# Substitutions in a nanobody designed against a Demequina activiva MafI family protein

The target was a MafI family immunity protein from Demequina activiva, possibly a single domain of it. The binder was a 125-residue nanobody, numbered sequentially along its chain rather than by an antibody scheme.

Target sequence: MMATPDFEEIRGRVRGLLIALGPILSSDEAGEVDELLEHAELGEGLRTLAWLIVEEEKVVAPADIREIESLAVRMGIVDELPPGLSQYGVDDG

Starting nanobody: QVQLVESGGGSVQAGGSLRLSCAASGSTLEEFNIGWFRQAPGKEREGVAALHTDTGKPYYADSVKGRFTVSLDNAKNTVYLQMNSLKPEDTALYYCAAHDPSKRPRVSLRSEAYWGQGTQVTVSA

The two are predicted to dock like this:
Amino acid sequence: MMATPDFEEIRGRVRGLLIALGPILSSDEAGEVDELLEHAELGEGLRTLAWLIVEEEKVVAPADIREIESLAVRMGIVDELPPGLSQYGVDDG
Amino acid sequence: QVQLVESGGGSVQAGGSLRLSCAASGSTLEEFNIGWFRQAPGKEREGVAALHTDTGKPYYADSVKGRFTVSLDNAKNTVYLQMNSLKPEDTALYYCAAHDPSKRPRVSLRSEAYWGQGTQVTVSA
């Protein structure tokens, strides 16, 4: 079984995404993800962020997409990511 | 249009405190979503704290929870980041960002948010 530090690392990285995207999330969206993370639903938290990006057409930094994809690989949930996620990672110029 | 200026950075010993300020002009920060970010040399930018002003609800990265507090002073049109119990790993260039939530959903935080130039925080062991 993976030790507590791996879980805490993953939680910290998903929370890092929540914080980085927080300004473009609505209060309801941010609250939903925060609640999932507080209840240790790390995979569902990441999935929710990824689907919010695509369904709400939120354009984000490419680094945020890379972090989401990296975490999804780490957590074994790549197949739960929305189609076309990478197209929302757009450089500002 | 909003212009943001960060201040309050400096050098402190571990265990010390600093208060960063993000003063805005051009528009009031009320109704904006606010973020504090930091970037250490050789590392990716990371989110430190966010504040949704419509609810007053703050969010914190795990690494700073319990040590940092974000707040808004509407009268001064300034967001603060109070940083207590500072550690060497908090050393970074700190930025604030403000995003108008009515501009959803079309642009990245980087391109749509207003950013300051940053203020340096250095924490020595």
């Amino acid at each position: 079984m993976m030790a507590t530090p791996d879980f805490e690392e993953i939680r910290g990285r998903v929370r890092g995404l929540l914080i980085a995207l927080g300004p473009i999330l609505s209060s309801d969206e941010a609250g939903e993800v925060d609640e999932l993370l507080e209840h240790a639903e790390l995979g569902e938290g990441l999935r929710t962020l990824a689907w919010l990006i695509v369904e709400e057409e939120k354009v984000v930094a490419p680094a945020d997409i890379r972090e989401i994809e990296s975490l999804a690989v780490r957590m074994g949930i790549v197949d739960e990511l929305p189609p076309g996620l990478s197209q929302y990672g757009v450089d500002d110029g | 249009q909003v212009q943001l200026v960060e201040s309050g950075g400096g050098s402190v010993q571990a265990g010390g405190s600093l208060r960063l300020s993000c003063a805005a002009s051009g528009s009031t920060l009320e109704e904006f979503n606010i973020g504090w970010f930091r970037q250490a040399p050789g590392k990716e930018r990371e989110g430190v704290a966010a504040l949704h002003t419509d609810t007053g609800k703050p969010y914190y990265a795990d690494s700073v929870k319990g040590r940092f507090t974000v707040s808004l002073d509407n009268a001064k049109n300034t967001v603060y980041l109070q940083m207590n119990s500072l550690k060497p790993e908090d050393t970074a260039l700190y930025y604030c960002a403000a995003h108008d939530p009515s501009k959803r959903p079309r642009v990245s935080l980087r391109s749509e948010a207003y950013w300051g130039q940053g203020t340096q925080v250095t924490v020595s062991a």

The site on the target comprised a helical surface between E8 and E38, including the turn after P23, and acidic loops around E57 and D92. In the starting model, the nanobody's CDR1 met target P23 and L25, while CDR2 reached G22, S27, A30 and D34. CDR3 lay against P23, I24 and the acidic loops. In the nanobody's framework, F37 touched target A20, D62 paired with R11 and R15, and K65 paired with E38.

All structures and binding effects described here were computed, not measured, and may be mistaken. Each round tested one substitution in the reference, meaning the best design up to that point.

## CDR1 and CDR2 on the helical surface

Round 1 made D54S in CDR2, where the aspartate had hydrogen-bonded to target S27. Judged against the reference, it conferred greatly diminished predicted binding. The variant could not be placed reliably on the target. Serine can also form hydrogen bonds, but it is shorter and uncharged, and may have been a poor substitute for the carboxylate.

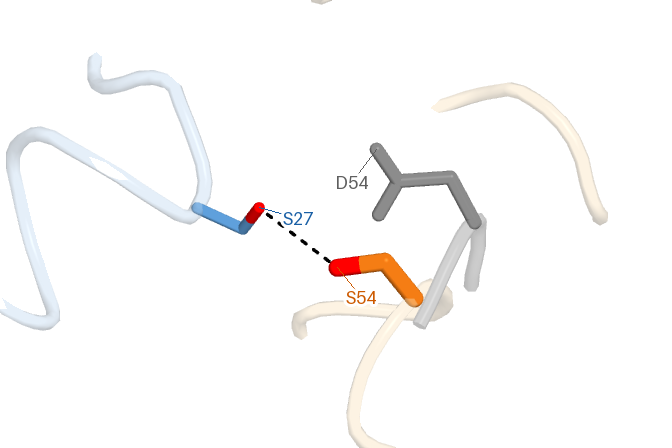
D54S is shown near target S27, with the old side chain in gray, the new one in orange and the target in blue. Throughout, dashed lines are the polar contacts of just the one model drawn; the description keeps to bonds found in a majority of the models.

Round 2 made N33V in CDR1. The asparagine had rested against target P23 and hydrogen-bonded to the backbone of P23 and L25. In the model, valine appeared to impair binding, and no dependable binding arrangement emerged. Its hydrocarbon side chain cannot form those hydrogen bonds, which probably explained the loss.

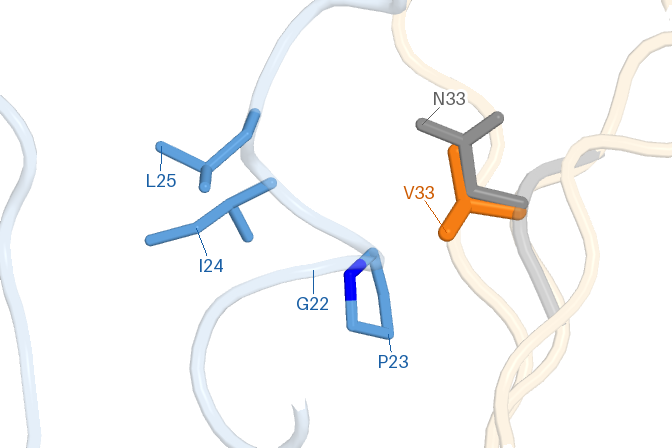
The N33V variant is laid onto the earlier design's pose, beside target G22, P23, I24 and L25.

Round 3 evaluated N33L, replacing the same link to the target's P23 and L25 backbone. The resulting nanobody was predicted to bind much more loosely than the reference, and its position was uncertain. Leucine is close to asparagine in size, suggesting that filling the space was insufficient without the amide.

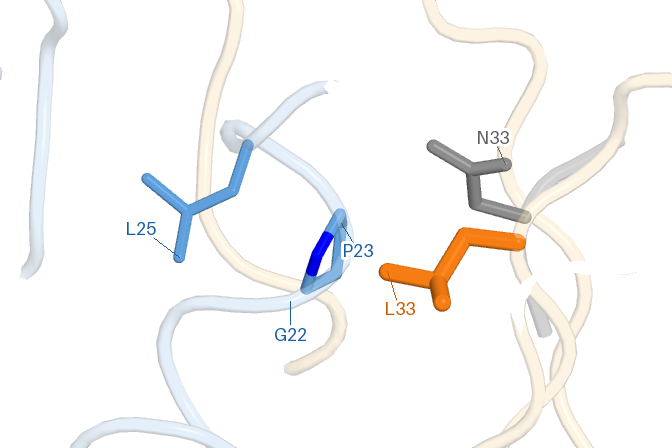
N33L is shown with target G22, P23 and L25.

Round 4 made Y59H in CDR2, where the tyrosine had lain against target A30 and D34. The substitution was computed to be unfavorable for binding. The complex was too uncertain for contacts to be assigned, but the smaller ring may have covered this helix face less well.

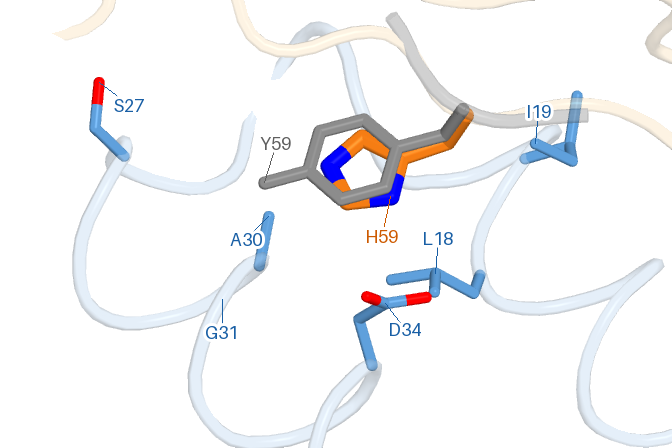
Y59H is shown with target residues including A30, G31 and D34.

Round 5 introduced D54P, removing the nanobody aspartate that bonded to target S27. Were the binder to take on this proline, the expected result would be a large loss of binding. No trustworthy placement was found. Proline offers no side-chain hydrogen bond and may also have distorted CDR2.

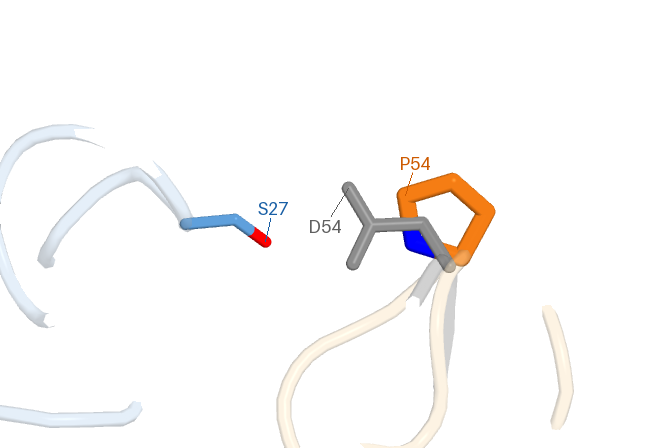
The D54P variant is laid onto the earlier design's pose, near target S27.

## CDR1 positions 31 and 33

Round 6 made E31N at a nanobody position with no persistent target contact. Relative to the reference, it conferred improved predicted binding and was carried forward. The asparagine also stayed clear of the target. Elsewhere, nanobody H99 lost its hydrogen bond to the target's P23 backbone, and nanobody P105 and R110 lost contact with target K58 and D92, respectively. The contacts did not explain the gain, although removing a negative charge may have helped against this acidic target.

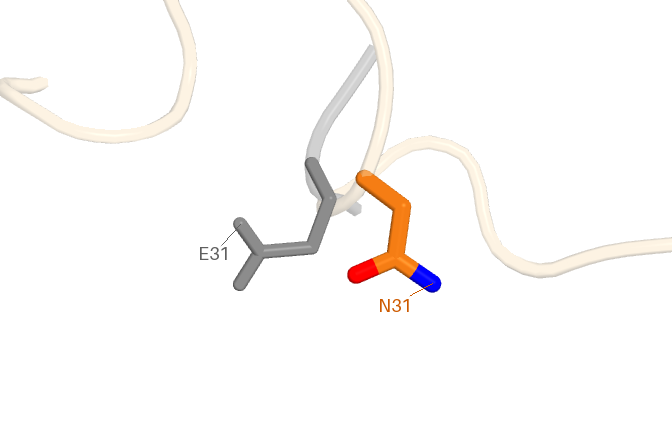
E31N is shown with no target residue close enough to be drawn.

Round 7 tested N33V in the new reference, where the asparagine still bonded to the backbone of target P23 and L25. Valine appeared to impair modelled binding severely, and the nanobody had no well-defined position. The need for the amide seemed to persist alongside E31N.

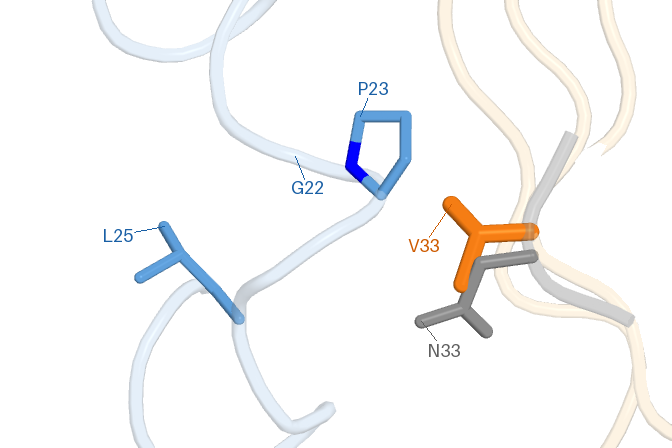
N33V is shown beside target G22, P23 and L25.

## CDR3 positions 106 and 112

Round 8 evaluated R106Y. This nanobody arginine had formed a salt bridge with target E57 in the starting design, but in the current reference it only grazed target V59. The variant was predicted to bind about as tightly as the reference and was not retained. The tyrosine lay against target E57, so one peripheral contact had probably replaced another of similar value.

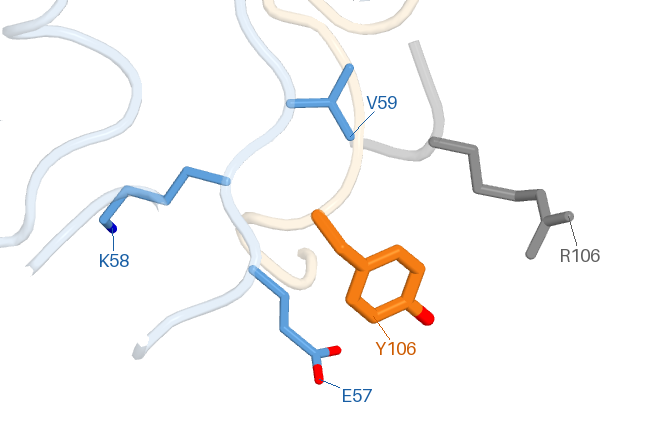
R106Y is shown with target E57, K58 and V59, with the old binder laid onto the new pose.

Round 9 made E112W, replacing a nanobody glutamate that had no lasting contact with the target. The substitution was computed to be strongly unfavorable and left the binding arrangement unresolved. No lost contact accounted for this. The bulky indole may have crowded the interface or altered the shape of CDR3.

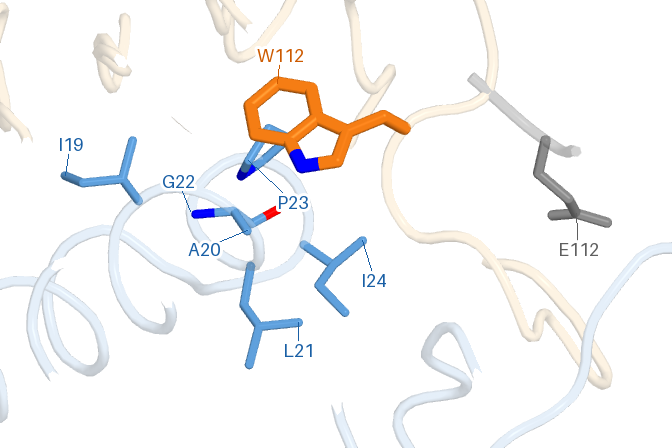
The E112W variant is laid onto the earlier design's pose, near target I19 through I24.

## CDR1 and CDR2 from target I19 to D34

Round 10 tested Y59H in the E31N reference, where the nanobody's tyrosine touched target A30 and D34 and also hydrogen-bonded to the target's G31 backbone. With histidine, the predicted result was a loss of binding. The ring still met A30 and D34, but the bond to G31 was absent, as was one between nanobody S111 and target D92. Histidine probably lacked the reach of the tyrosine hydroxyl.

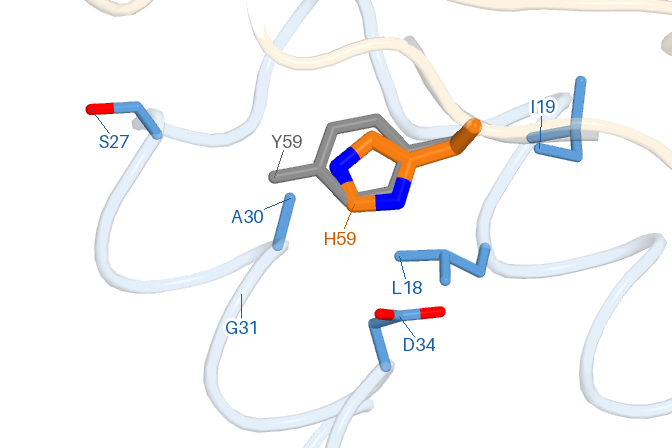
Y59H is shown alongside target residues including A30, G31 and D34.

Round 11 applied N33L to this reference, removing the amide that bonded to the backbone of target P23 and L25. It conferred sharply diminished predicted binding, with no credible placement. Both hydrophobic replacements had now fared poorly in both backgrounds, consistent with a need for hydrogen bonding here.

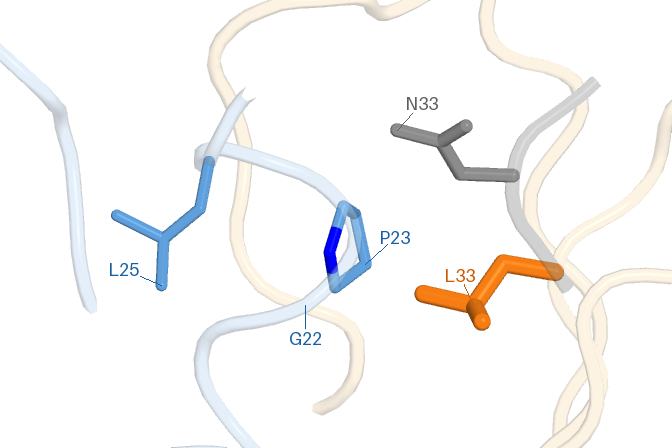
N33L is shown next to target G22, P23 and L25.

Round 12 made D54G, deleting the nanobody side chain that bonded to target S27. Glycine appeared to weaken computed binding greatly, and the complex could not be modelled with confidence. Serine, proline and glycine differ widely in backbone flexibility, so the missing carboxylate was the simplest shared explanation.

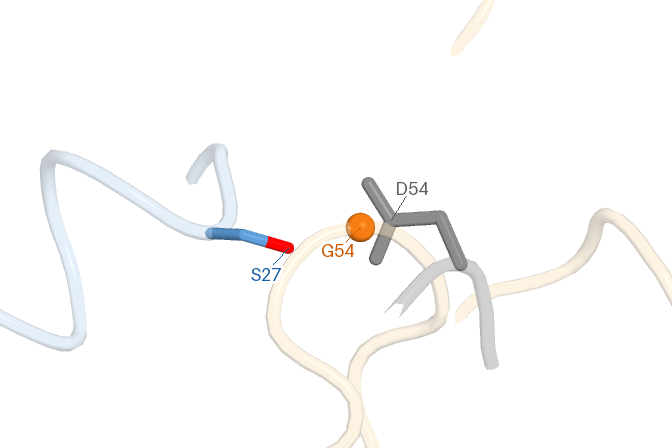
The D54G variant is laid onto the earlier design's pose, near target S27.

Round 13 evaluated G35Y in CDR1, where the glycine had made only marginal contact with target P23. The resulting nanobody was predicted to be a far looser binder, and its orientation was uncertain. The close approach of P23 probably left no room for an aromatic ring.

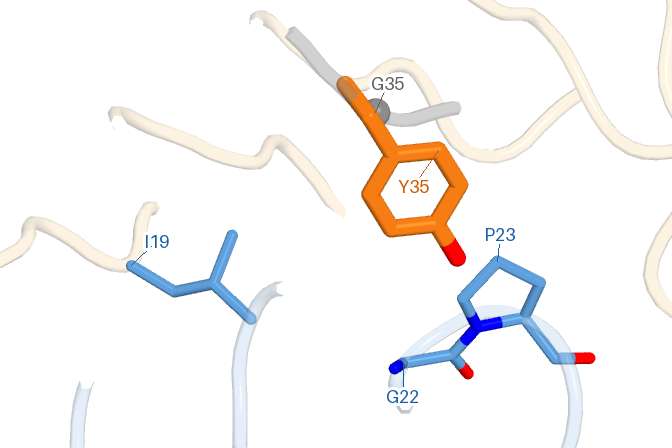
G35Y is shown with target I19, G22 and P23.

Round 14 made H52T in CDR2. The histidine had nestled against target L25, S26 and S27, hydrogen-bonding to S27 and to the backbone of G22 and L25. Threonine was highly unfavorable for predicted binding and gave no reliable complex. Although polar, it was probably too short to span these partners or replace the ring's packing surface.

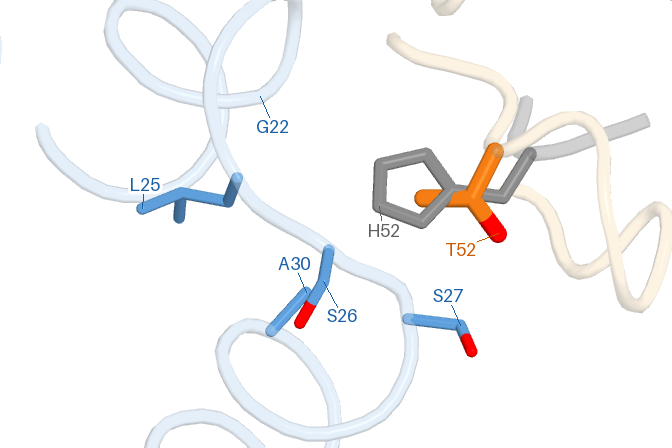
H52T is shown with target G22, L25, S26, S27 and A30.

Round 15 introduced Y59S, removing the nanobody ring that covered target A30 and D34 and held a hydroxyl to the target's G31 backbone. The expected result was a large loss of binding, and the variant's position remained unsettled. Serine fared worse than histidine had, suggesting that the ring mattered as well as the hydroxyl's reach.

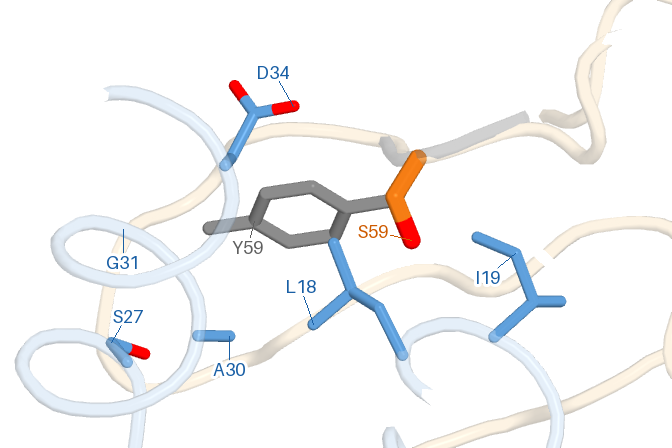
The Y59S variant is laid onto the earlier design's pose, near target residues including A30, G31 and D34.

Round 16 made A50Y in CDR2, where the alanine had only brushed target I19. Judged against the reference, it conferred diminished predicted binding. The tyrosine pressed against target I19 and G22. Nanobody F37 gained contact with target P23, and nanobody H99 and R110 recovered their interactions with the P23 backbone and D92. However, nanobody K65 lost its salt bridge to target E38. The added bulk may have shifted the nanobody at a cost that the new contacts did not repay.

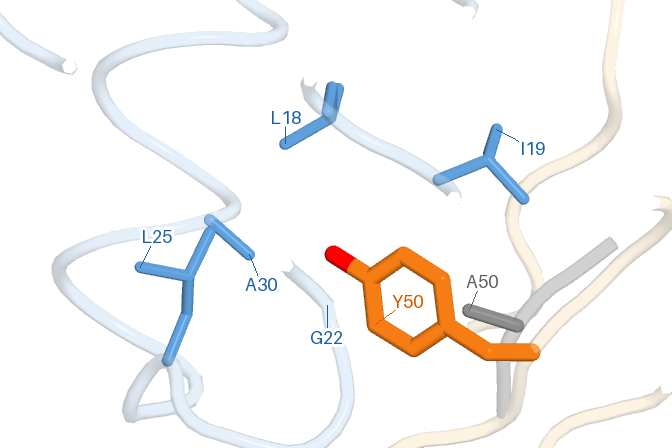
A50Y is shown with target L18, I19, G22, L25 and A30.

## CDR3 at the acidic loops

Round 17 made R104K. The nanobody's arginine had formed a salt bridge with target E57 and a hydrogen bond to the target's E56 backbone. Lysine appeared to improve predicted binding and was carried forward with E31N. It kept the salt bridge but not the backbone bond. The positive charge was preserved, and the slimmer side chain may have fitted more easily, but the contacts alone did not account for the gain.

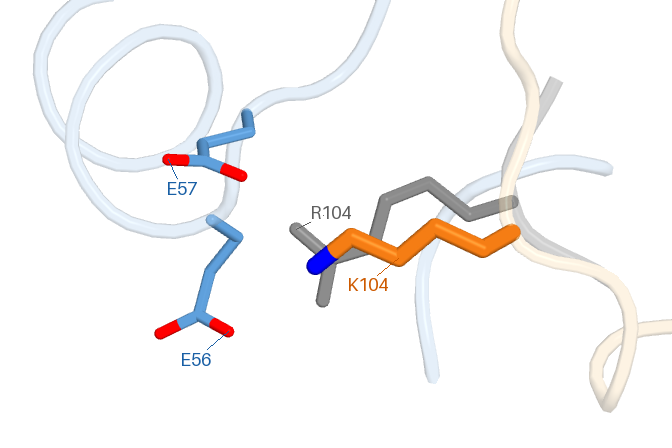
R104K is shown with target E56 and E57.

Round 18 evaluated S111G, where the nanobody's serine had touched and hydrogen-bonded to target D92. The variant was predicted to bind more tightly than the reference and was retained. Glycine made only faint contact with D92, but nanobody S108 gained contact with target A61 and a backbone-to-backbone hydrogen bond with target V90. The smaller, more flexible residue may have let CDR3 settle against these loops.

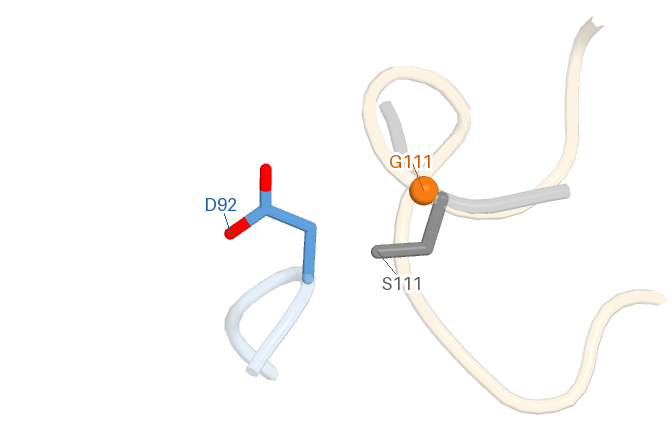
S111G is shown beside target D92.

## The resulting complex

The best design combined E31N, R104K and S111G. It was predicted to bind far better than the starting nanobody, and its interface was modelled with confidence.

Final nanobody: QVQLVESGGGSVQAGGSLRLSCAASGSTLENFNIGWFRQAPGKEREGVAALHTDTGKPYYADSVKGRFTVSLDNAKNTVYLQMNSLKPEDTALYYCAAHDPSKKPRVSLRGEAYWGQGTQVTVSA

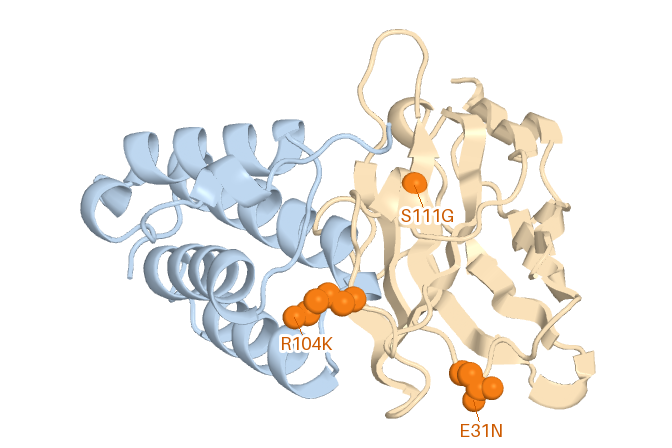
The final complex shows the target in pale blue and the nanobody in pale orange, with side chains that differ from the start as orange spheres.

## What the predictions favor at this site

The predictions favored precisely placed polar groups around the target's G22 to S27 turn. On the nanobody, this meant an amide at 33 and a histidine at 52 for the exposed target backbone, and a carboxylate at 54 for S27. Tyrosine at nanobody 59 supplied both a ring for target A30 and D34 and a hydroxyl for the G31 backbone.

In CDR3, the models favored lysine at 104 opposite target E57 and glycine at 111. With these in place, nanobody S108 met target V60, A61 and V90, and nanobody R110 formed a salt bridge with target D92. Nanobody 106 tolerated arginine or tyrosine, and away from the contact surface, neutral asparagine was preferred to glutamate at 31.

Other contacts persisted but were never tested by substitution. Nanobody F37, H99 and L109 covered the target's hydrophobic patch at A20, P23 and I24. Salt bridges joined nanobody K57 to target D34, nanobody D62 to target R11 and R15, and nanobody K65 to target E38.

The predictions argued against hydrophobic replacements at nanobody 33, shorter side chains at 52, 54 and 59, and large aromatics at 35, 50 and 112, where the original residues made little or no contact.